# Changing a nanobody at its interface with a bacterial acylphosphatase

Target, bacterial acylphosphatase: MSNSFEDVEVKLERARLTLRILGQVQGVGFRFFIRKAVAGLPIDGWVRNEDDGTVSIVAEGPVEELNKLLEAVSEGPDEAEVDDVEVSWTSAFGDFEGFRVKLW

Starting nanobody (VHH): QVQLVESGGGLVQAGDSLRLSCAASGRTFSNYLEGWFRQALGKEREFVAVIRWSDGSTYYTDSVKGRFTISRDNAKNTVYLQMNSLKPEDTAVYYCARLLSSWTPNVRDERFYTYWGQGTQVTVSS

Structure prediction before any mutation:
């Protein structure tokens, strides 16, 4: 991974957005909130509660739609306290079909 | 929620200097890029400059290198764009924007920026 800005000319039509959401984010309807936020959008992937108290999302789709998801996640549902969101952009790789809420 | 508010725009003469400010409020994230875009009348919005919050590194579009400087004031949660030797072709609405990552495949691609200000007009007469 380069910290340089130089030679960043790649124009991605689709990407993978990997998010780790920190804070008081479990048990507050976050996964339902995310499912609602992606409903009707061309975003595939999943959301899951993690054992360490965080929420994880892996999402693939058009970059502009993924950025809408990121904005929604950064706010969260009313009952959540989002302290930070760890964000990673990569190329799309998965064979996801639809967006799933994972229970485990 | 992050709110970005630009200020400092105005009408100036060619050769003048102007400093734009982007004051940020709301939720603080540990990693982000903050940048400036501009849109001239009838044109697509274009990238101007960006600064990485974590290490202060900067990147500029070619047409402003040597004339514009992006900087930050952590205590004020404010990013500045110092614009020197202004030209009529710098006339545009200037927007600040925040990208919620320390890295992106293309810092010039506005689609990666999550939060945007409302813009401030800069007009440079000849």
């Amino acid at each position: 991974m380069s910290n340089s800005f130089e030679d960043v000319e790649v124009k991605l039509e689709r990407a993978r957005l990997t998010l780790r959401i920190l804070g008081q984010v479990q048990g507050v309807g976050f996964r339902f909130f995310i499912r609602k936020a992606v409903a009707g959008l061309p975003i595939d992937g999943w959301v899951r509660n993690e054992d360490d108290g965080t929420v994880s999302i892996v999402a693939e789709g058009p970059v502009e739609e993924l950025n809408k998801l990121l904005e929604a996640v950064s706010e969260g549902p009313d009952e959540a306290e989002v302290d930070d969101v760890e964000v990673s952009w990569t190329s799309a790789f998965g064979d996801f079909e639809g967006f799933r809420v994972k229970l485990w | 929620q992050v709110q970005l508010v630009e200020s400092g725009g105005g009408l100036v003469q060619a050769g003048d200097s102007l400093r734009l400010s982007c004051a940020a409020s709301g939720r603080t994230f540990s990693n982000y890029l903050e940048g400036w875009f501009r849109q001239a009348l009838g044109k697509e919005r274009e990238f101007v400059a960006v600064i990485r919050w974590s290490d202060g590194s900067t990147y500029y579009t070619d047409s402003v290198k040597g004339r514009f400087t992006i900087s930050r004031d952590n205590a004020k949660n404010t990013v500045y764009l110092q614009m020197n030797s202004l030209k009529p072709e710098d006339t545009a609405v200037y927007y600040c924007a925040r990208l919620l990552s320390s890295w992106t495949p293309n810092v010039r691609d506005e689609r990666f920026y999550t939060y945007w200000g409302q813009g401030t007009q800069v007009t440079v007469s000849s």

The site on the target spanned an N-terminal loop bearing Phe5 and Leu12, a helical face from Val63 to Glu75, and strand residues from Val82 to Trp89. The binder's CDR3 covered much of this surface, with CDR1 near the strand and CDR2 near Phe5. Numbering is sequential along each chain, without an antibody scheme.

Nothing was measured experimentally: all structures and binding effects are computational predictions. Each design was made from the best so far, called the parent sequence, and compared with it.

## Leu100Tyr

Leu100Tyr was predicted to weaken binding sharply. The binder's Leu100, in CDR3, had packed against target Leu70, whereas the variant could not be placed reliably. The larger ring may not have fitted.

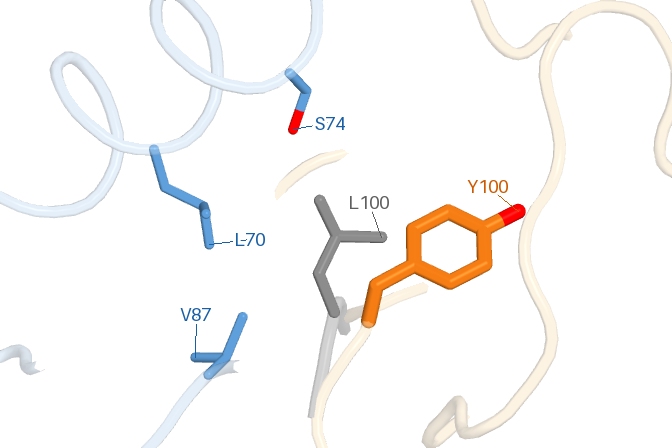
Leu100Tyr near target Leu70, Ser74 and Val87, with the old side chain gray, the new one orange and target residues blue. Here and below, any dashes link polar atoms that lie close in one sampled model; a bond that most other predictions lack is treated as absent in the text.

## Leu100Ile

Leu100Ile yielded a binder expected to grip the target less firmly than the parent sequence. No dependable model emerged to show whether the Leu70 contact survived. Isoleucine is similarly hydrophobic but branches nearer the backbone, so shape probably mattered.

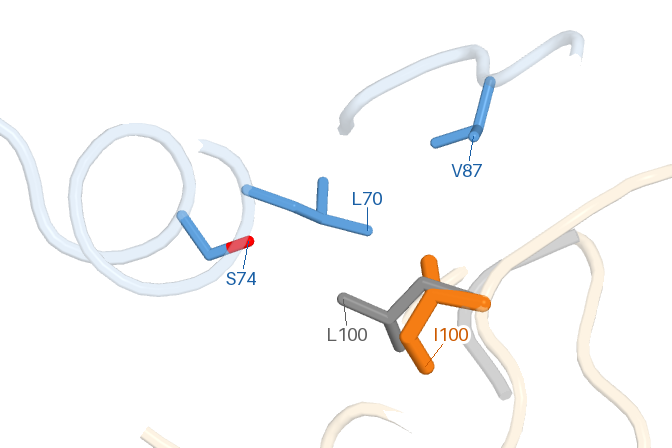
Leu100Ile beside target Leu70, Ser74 and Val87.

## Ser57Asp/Arg111Glu

The Ser57Asp/Arg111Glu variant may well bind less tightly, according to the prediction. In CDR2, Ser57 had only grazed target Phe5. In CDR3, Arg111 had hydrogen-bonded to the target's Leu12 backbone, packed against Val63 and Glu64, and formed a salt bridge with Glu64. The variant's placement was uncertain. Repulsion between Glu111 and Glu64 is plausible, though the two changes were not separated.

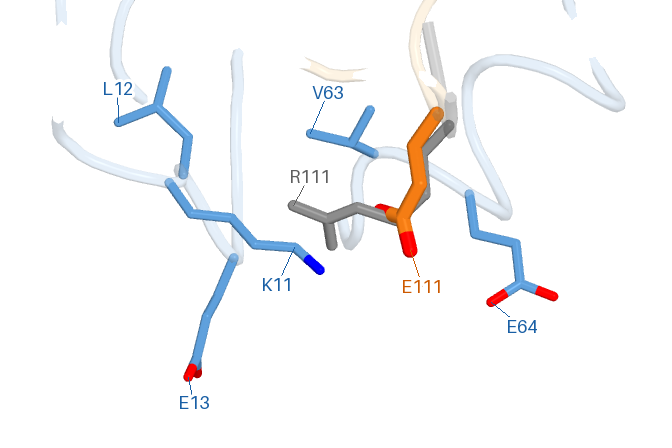
Arg111Glu near target Leu12, Val63 and Glu64.

## Arg52Tyr/Ser101Gln

The computed outcome for Arg52Tyr/Ser101Gln was a large loss. The binder's Arg52, in CDR2, had contacted target Asn3 and Phe5, including a hydrogen bond to the Asn3 backbone. Ser101, in CDR3, had rested on target Val87. No convincing complex emerged, and this design could not show which change was responsible.

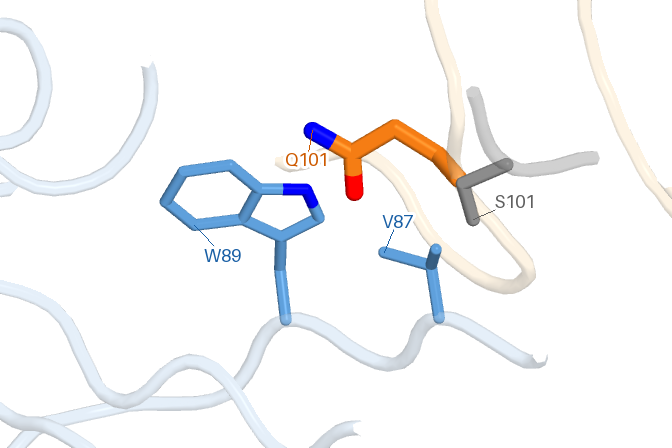
Ser101Gln beside target Val87 and Trp89.

## Leu33Glu

With Leu33Glu, binding was expected to stay about level. This CDR1 position packed against target Phe5 before and after, perhaps because glutamate's methylene groups could stand in for leucine. Binder Phe29 also picked up target Asp84.

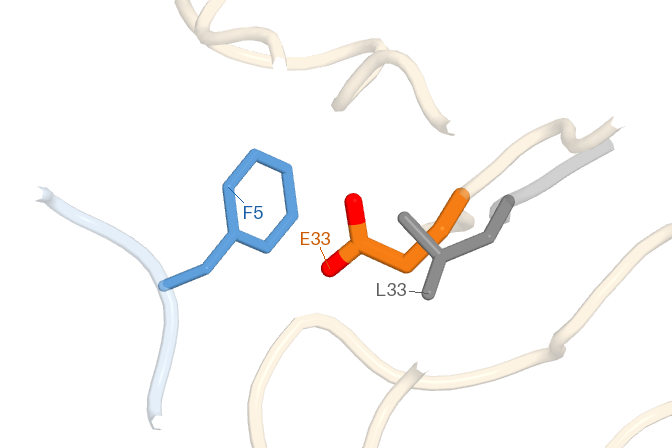
Leu33Glu next to target Phe5.

## Leu33Ile

Leu33Ile had essentially no predicted effect on binding. Isoleucine kept the contact with target Phe5, and binder Phe29 again reached Asp84. Position 33 appeared tolerant of both shape and charge, but neither change was kept.

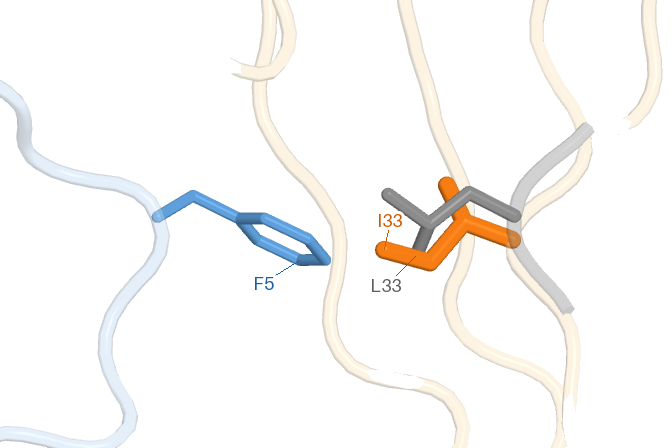
Leu33Ile next to target Phe5.

## Leu100Arg/Trp103Gly

Leu100Arg/Trp103Gly gave a binder modelled to hold on about as firmly as the parent sequence. Arg100 traded target Leu70 for a hydrogen bond to Ser74 and packing on Val85. Removing the CDR3 tryptophan left little contact between position 103 and target Trp89.

Elsewhere, binder Pro105 reached target Thr90, while Gln1 lost its packing on Glu75, Phe29 left Ser74, and Tyr113 lost its backbone hydrogen bond to Asn67. Gains and losses may have cancelled, and the pair was not kept.

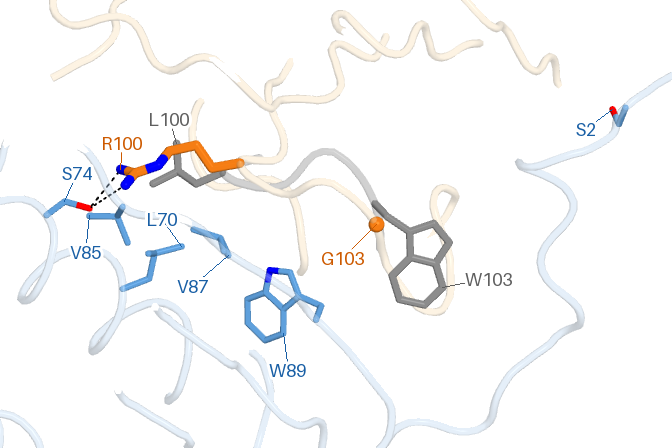
Leu100Arg/Trp103Gly near target Leu70, Ser74, Val85 and Trp89.

## Pro105Ile

Taken alone, Pro105Ile may well bind about as tightly as the parent sequence, by prediction. This CDR3 position kept its contact with target Leu12 and added Trp89 and Thr90. The wider contact brought no apparent benefit, and proline stayed.

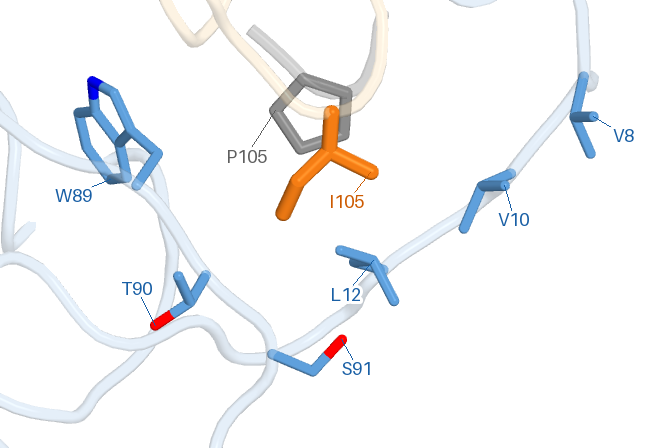
Pro105Ile among target Leu12, Trp89 and Thr90.

## Leu100Arg

The predicted result for Leu100Arg was a large loss. Where leucine had met target Leu70, arginine gave no trustworthy arrangement. Since it had been tolerated alongside Trp103Gly, the glycine probably supplied the room or flexibility that arginine needed.

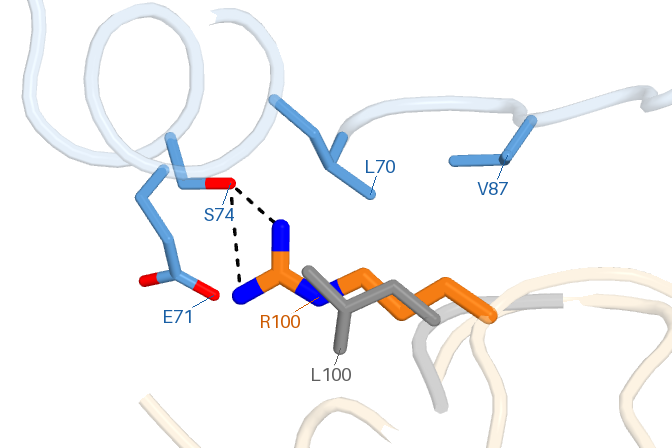
Leu100Arg near target Leu70, Glu71, Ser74 and Val87.

## Phe112Tyr

With Phe112Tyr, binding was expected to increase, and this design became the parent sequence. The CDR3 ring still packed against target Val63 and Trp89, while binder Phe29 shifted from Ser74 to Asp84. Tyrosine preserved the aromatic surface, but its hydroxyl had no evident partner on the target, so the contacts did not explain the gain.

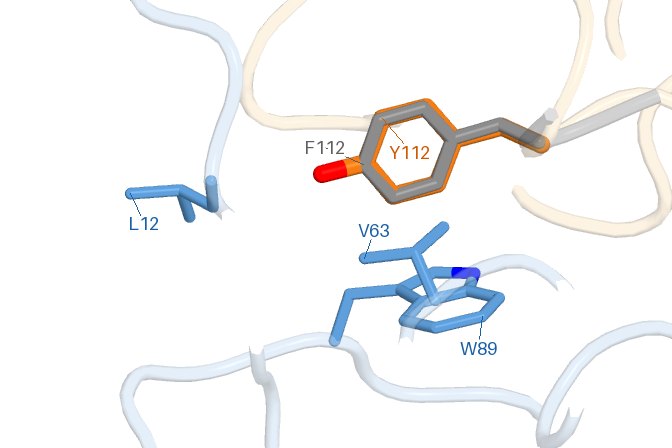
Phe112Tyr beside target Leu12, Val63 and Trp89.

## Arg52Tyr

Arg52Tyr was predicted to weaken binding greatly. In the new parent sequence, Arg52 packed on target Phe5; with tyrosine, the binder's position was unresolved. A rigid ring may have fitted poorly where a flexible chain had lain. This change could account for the earlier Arg52Tyr/Ser101Gln loss, leaving Ser101Gln's effect unknown.

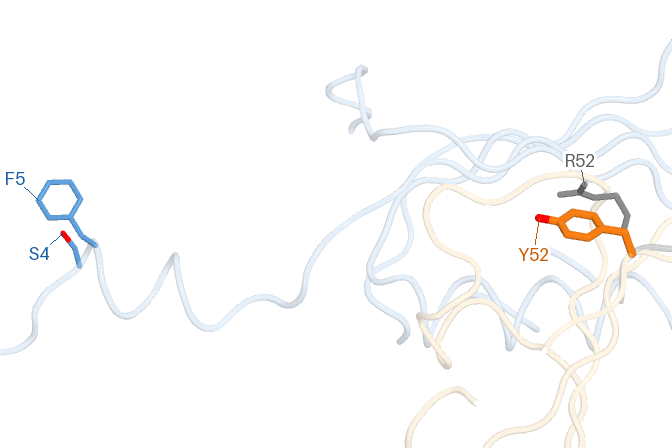
Arg52Tyr near target Ser4 and Phe5.

## Arg27Ser

Arg27Ser yielded a binder expected to grip about as firmly as the parent sequence. In CDR1, Arg27 had packed on target Val82 and hydrogen-bonded to its backbone. Serine made no lasting contact, although binder Phe29 regained Ser74. The arginine seemed dispensable, but it was retained.

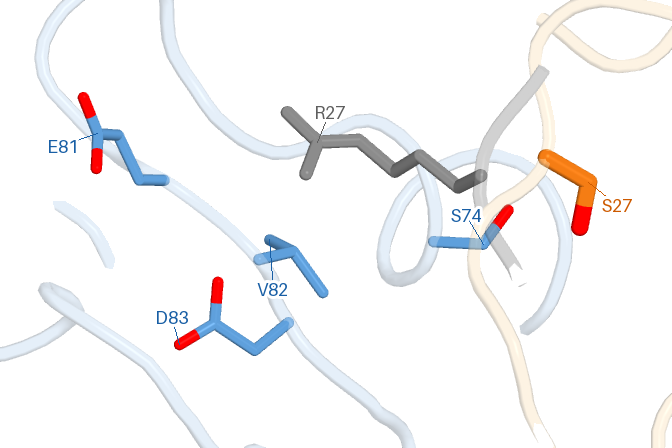
Arg27Ser near target Ser74, Val82 and Asp83.

## Phe29Ile/Pro105Val

The Phe29Ile/Pro105Val variant may well bind far less tightly, the modelling suggested. Binder Phe29, in CDR1, had lain on target Asp84 and Val85, and Pro105 on Leu12. The variant could not be positioned with confidence. Position 105 had earlier accepted isoleucine, which cast some suspicion on Phe29Ile without isolating it.

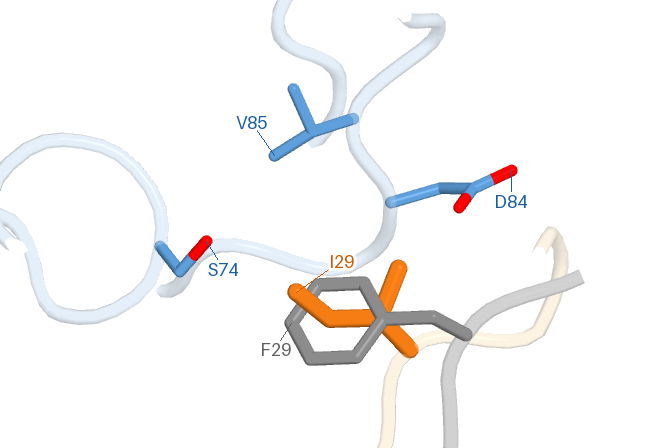
Phe29Ile near target Ser74, Asp84 and Val85.

## Phe29Ile/Asn31Gly

For Phe29Ile/Asn31Gly, the computed outcome was a loss. Ile29 only brushed target Ser74, Asp84 and Val85, and position 31 made no steady contact before or after. Binder Arg27 gained a hydrogen bond to the Ser74 backbone, while Gln1 lost its packing on Glu75. Isoleucine probably covered the strand less well than the ring, though glycine could also have loosened CDR1.

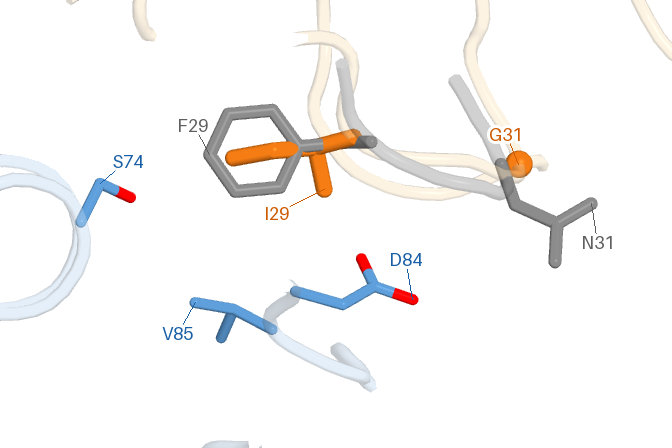
Phe29Ile/Asn31Gly with target Ser74, Asp84 and Val85.

## Ser101Asn/Tyr112Leu

With Ser101Asn/Tyr112Leu, binding was expected to fall steeply. Binder Ser101 had touched target Val87, and Tyr112 had packed against Val63 and Trp89; the variant gave no credible complex. Crowding at 101, loss of the aromatic ring at 112, or both could have been responsible.

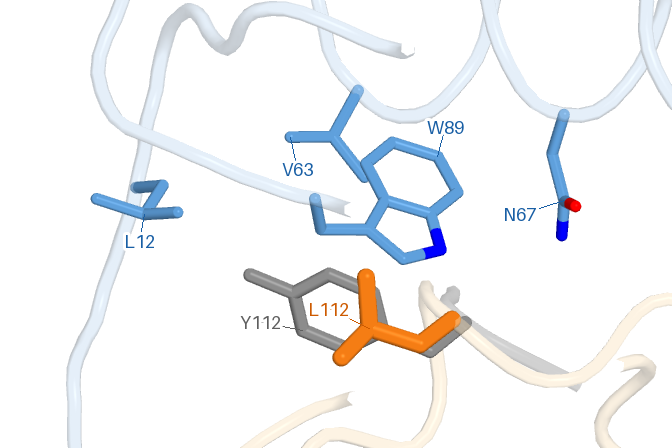
Tyr112Leu near target Leu12, Val63, Asn67 and Trp89.

## Arg111Asn

Arg111Asn weakened predicted binding. Asparagine still packed on target Glu64 and kept a backbone hydrogen bond to Asn67. However, the Glu64 salt bridge, the Val63 packing and the hydrogen bond to the Leu12 backbone all disappeared. Arginine's reach and positive charge both seemed useful, consistent with the Ser57Asp/Arg111Glu result.

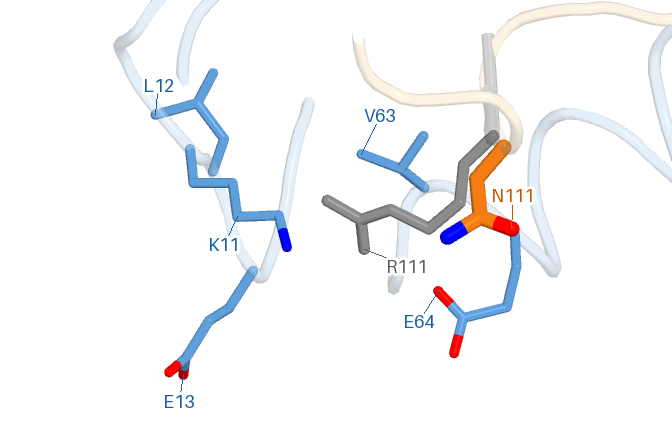
Arg111Asn near target Leu12, Val63 and Glu64.

## Ser57Tyr/Thr104Pro

Ser57Tyr/Thr104Pro yielded a binder predicted to grip far more firmly, and both changes were kept. Where binder Ser57 had merely grazed target Phe5, tyrosine packed against Asn3, Ser4 and Phe5. Position 104, in CDR3, went from no steady contact to a faint touch on Phe5.

Binder Phe29 left Val85 and gained Ser74, Val82 and Asp83, while Arg52 lost Phe5 and Pro105 lost Leu12. The tyrosine may have covered the N-terminal loop better, and proline may have stiffened CDR3, but neither was tested alone.

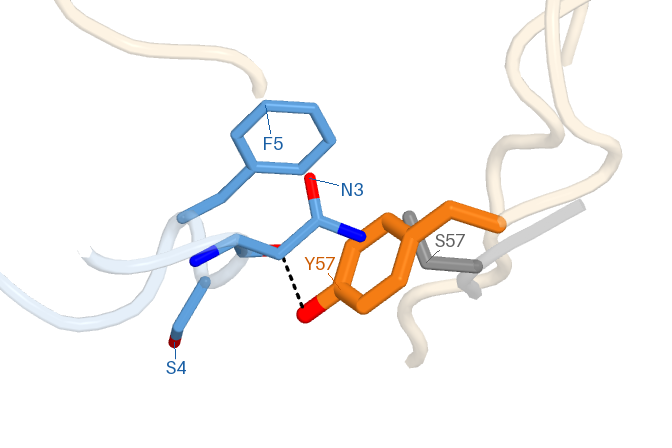
Ser57Tyr against target Asn3, Ser4 and Phe5.

## The resulting nanobody

The best design carried Ser57Tyr/Thr104Pro/Phe112Tyr: QVQLVESGGGLVQAGDSLRLSCAASGRTFSNYLEGWFRQALGKEREFVAVIRWSDGYTYYTDSVKGRFTISRDNAKNTVYLQMNSLKPEDTAVYYCARLLSSWPPNVRDERYYTYWGQGTQVTVSS

It was predicted to bind far better than the starting nanobody, with moderate confidence in the modelled interface. Within CDR3, Trp103 now lay on target Asn3 and Phe5, and Pro105 on Trp89.

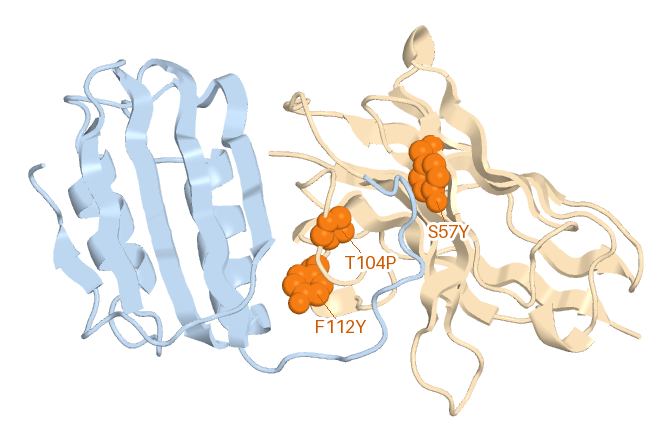
The whole final complex, with the target pale blue, the binder pale orange and side chains that differ from the start as orange spheres.

## What this target wants from a binder

The predictions favored aromatic and hydrophobic cover around target Phe5, supplied by binder Leu33, Val50, Tyr57, Tyr59, Trp103 and Val107, with Tyr57 supported only in combination with Pro104. They also favored tyrosine at 112 against target Val63 and Trp89, leucine at 100 against Leu70, and a long, positive arginine at 111 reaching Glu64 and the Leu12 backbone.

Evidence for keeping Phe29 on the strand and a small serine at 101 beside Val87 was weaker, since it came from paired changes. Positions 27, 33 and 105 tolerated the single changes tried, without benefit.

The predictions argued against tyrosine at 52, a short neutral side chain at 111 and probably an acidic one too. They also disfavored tyrosine, isoleucine or arginine at 100 while Trp103 remained in place.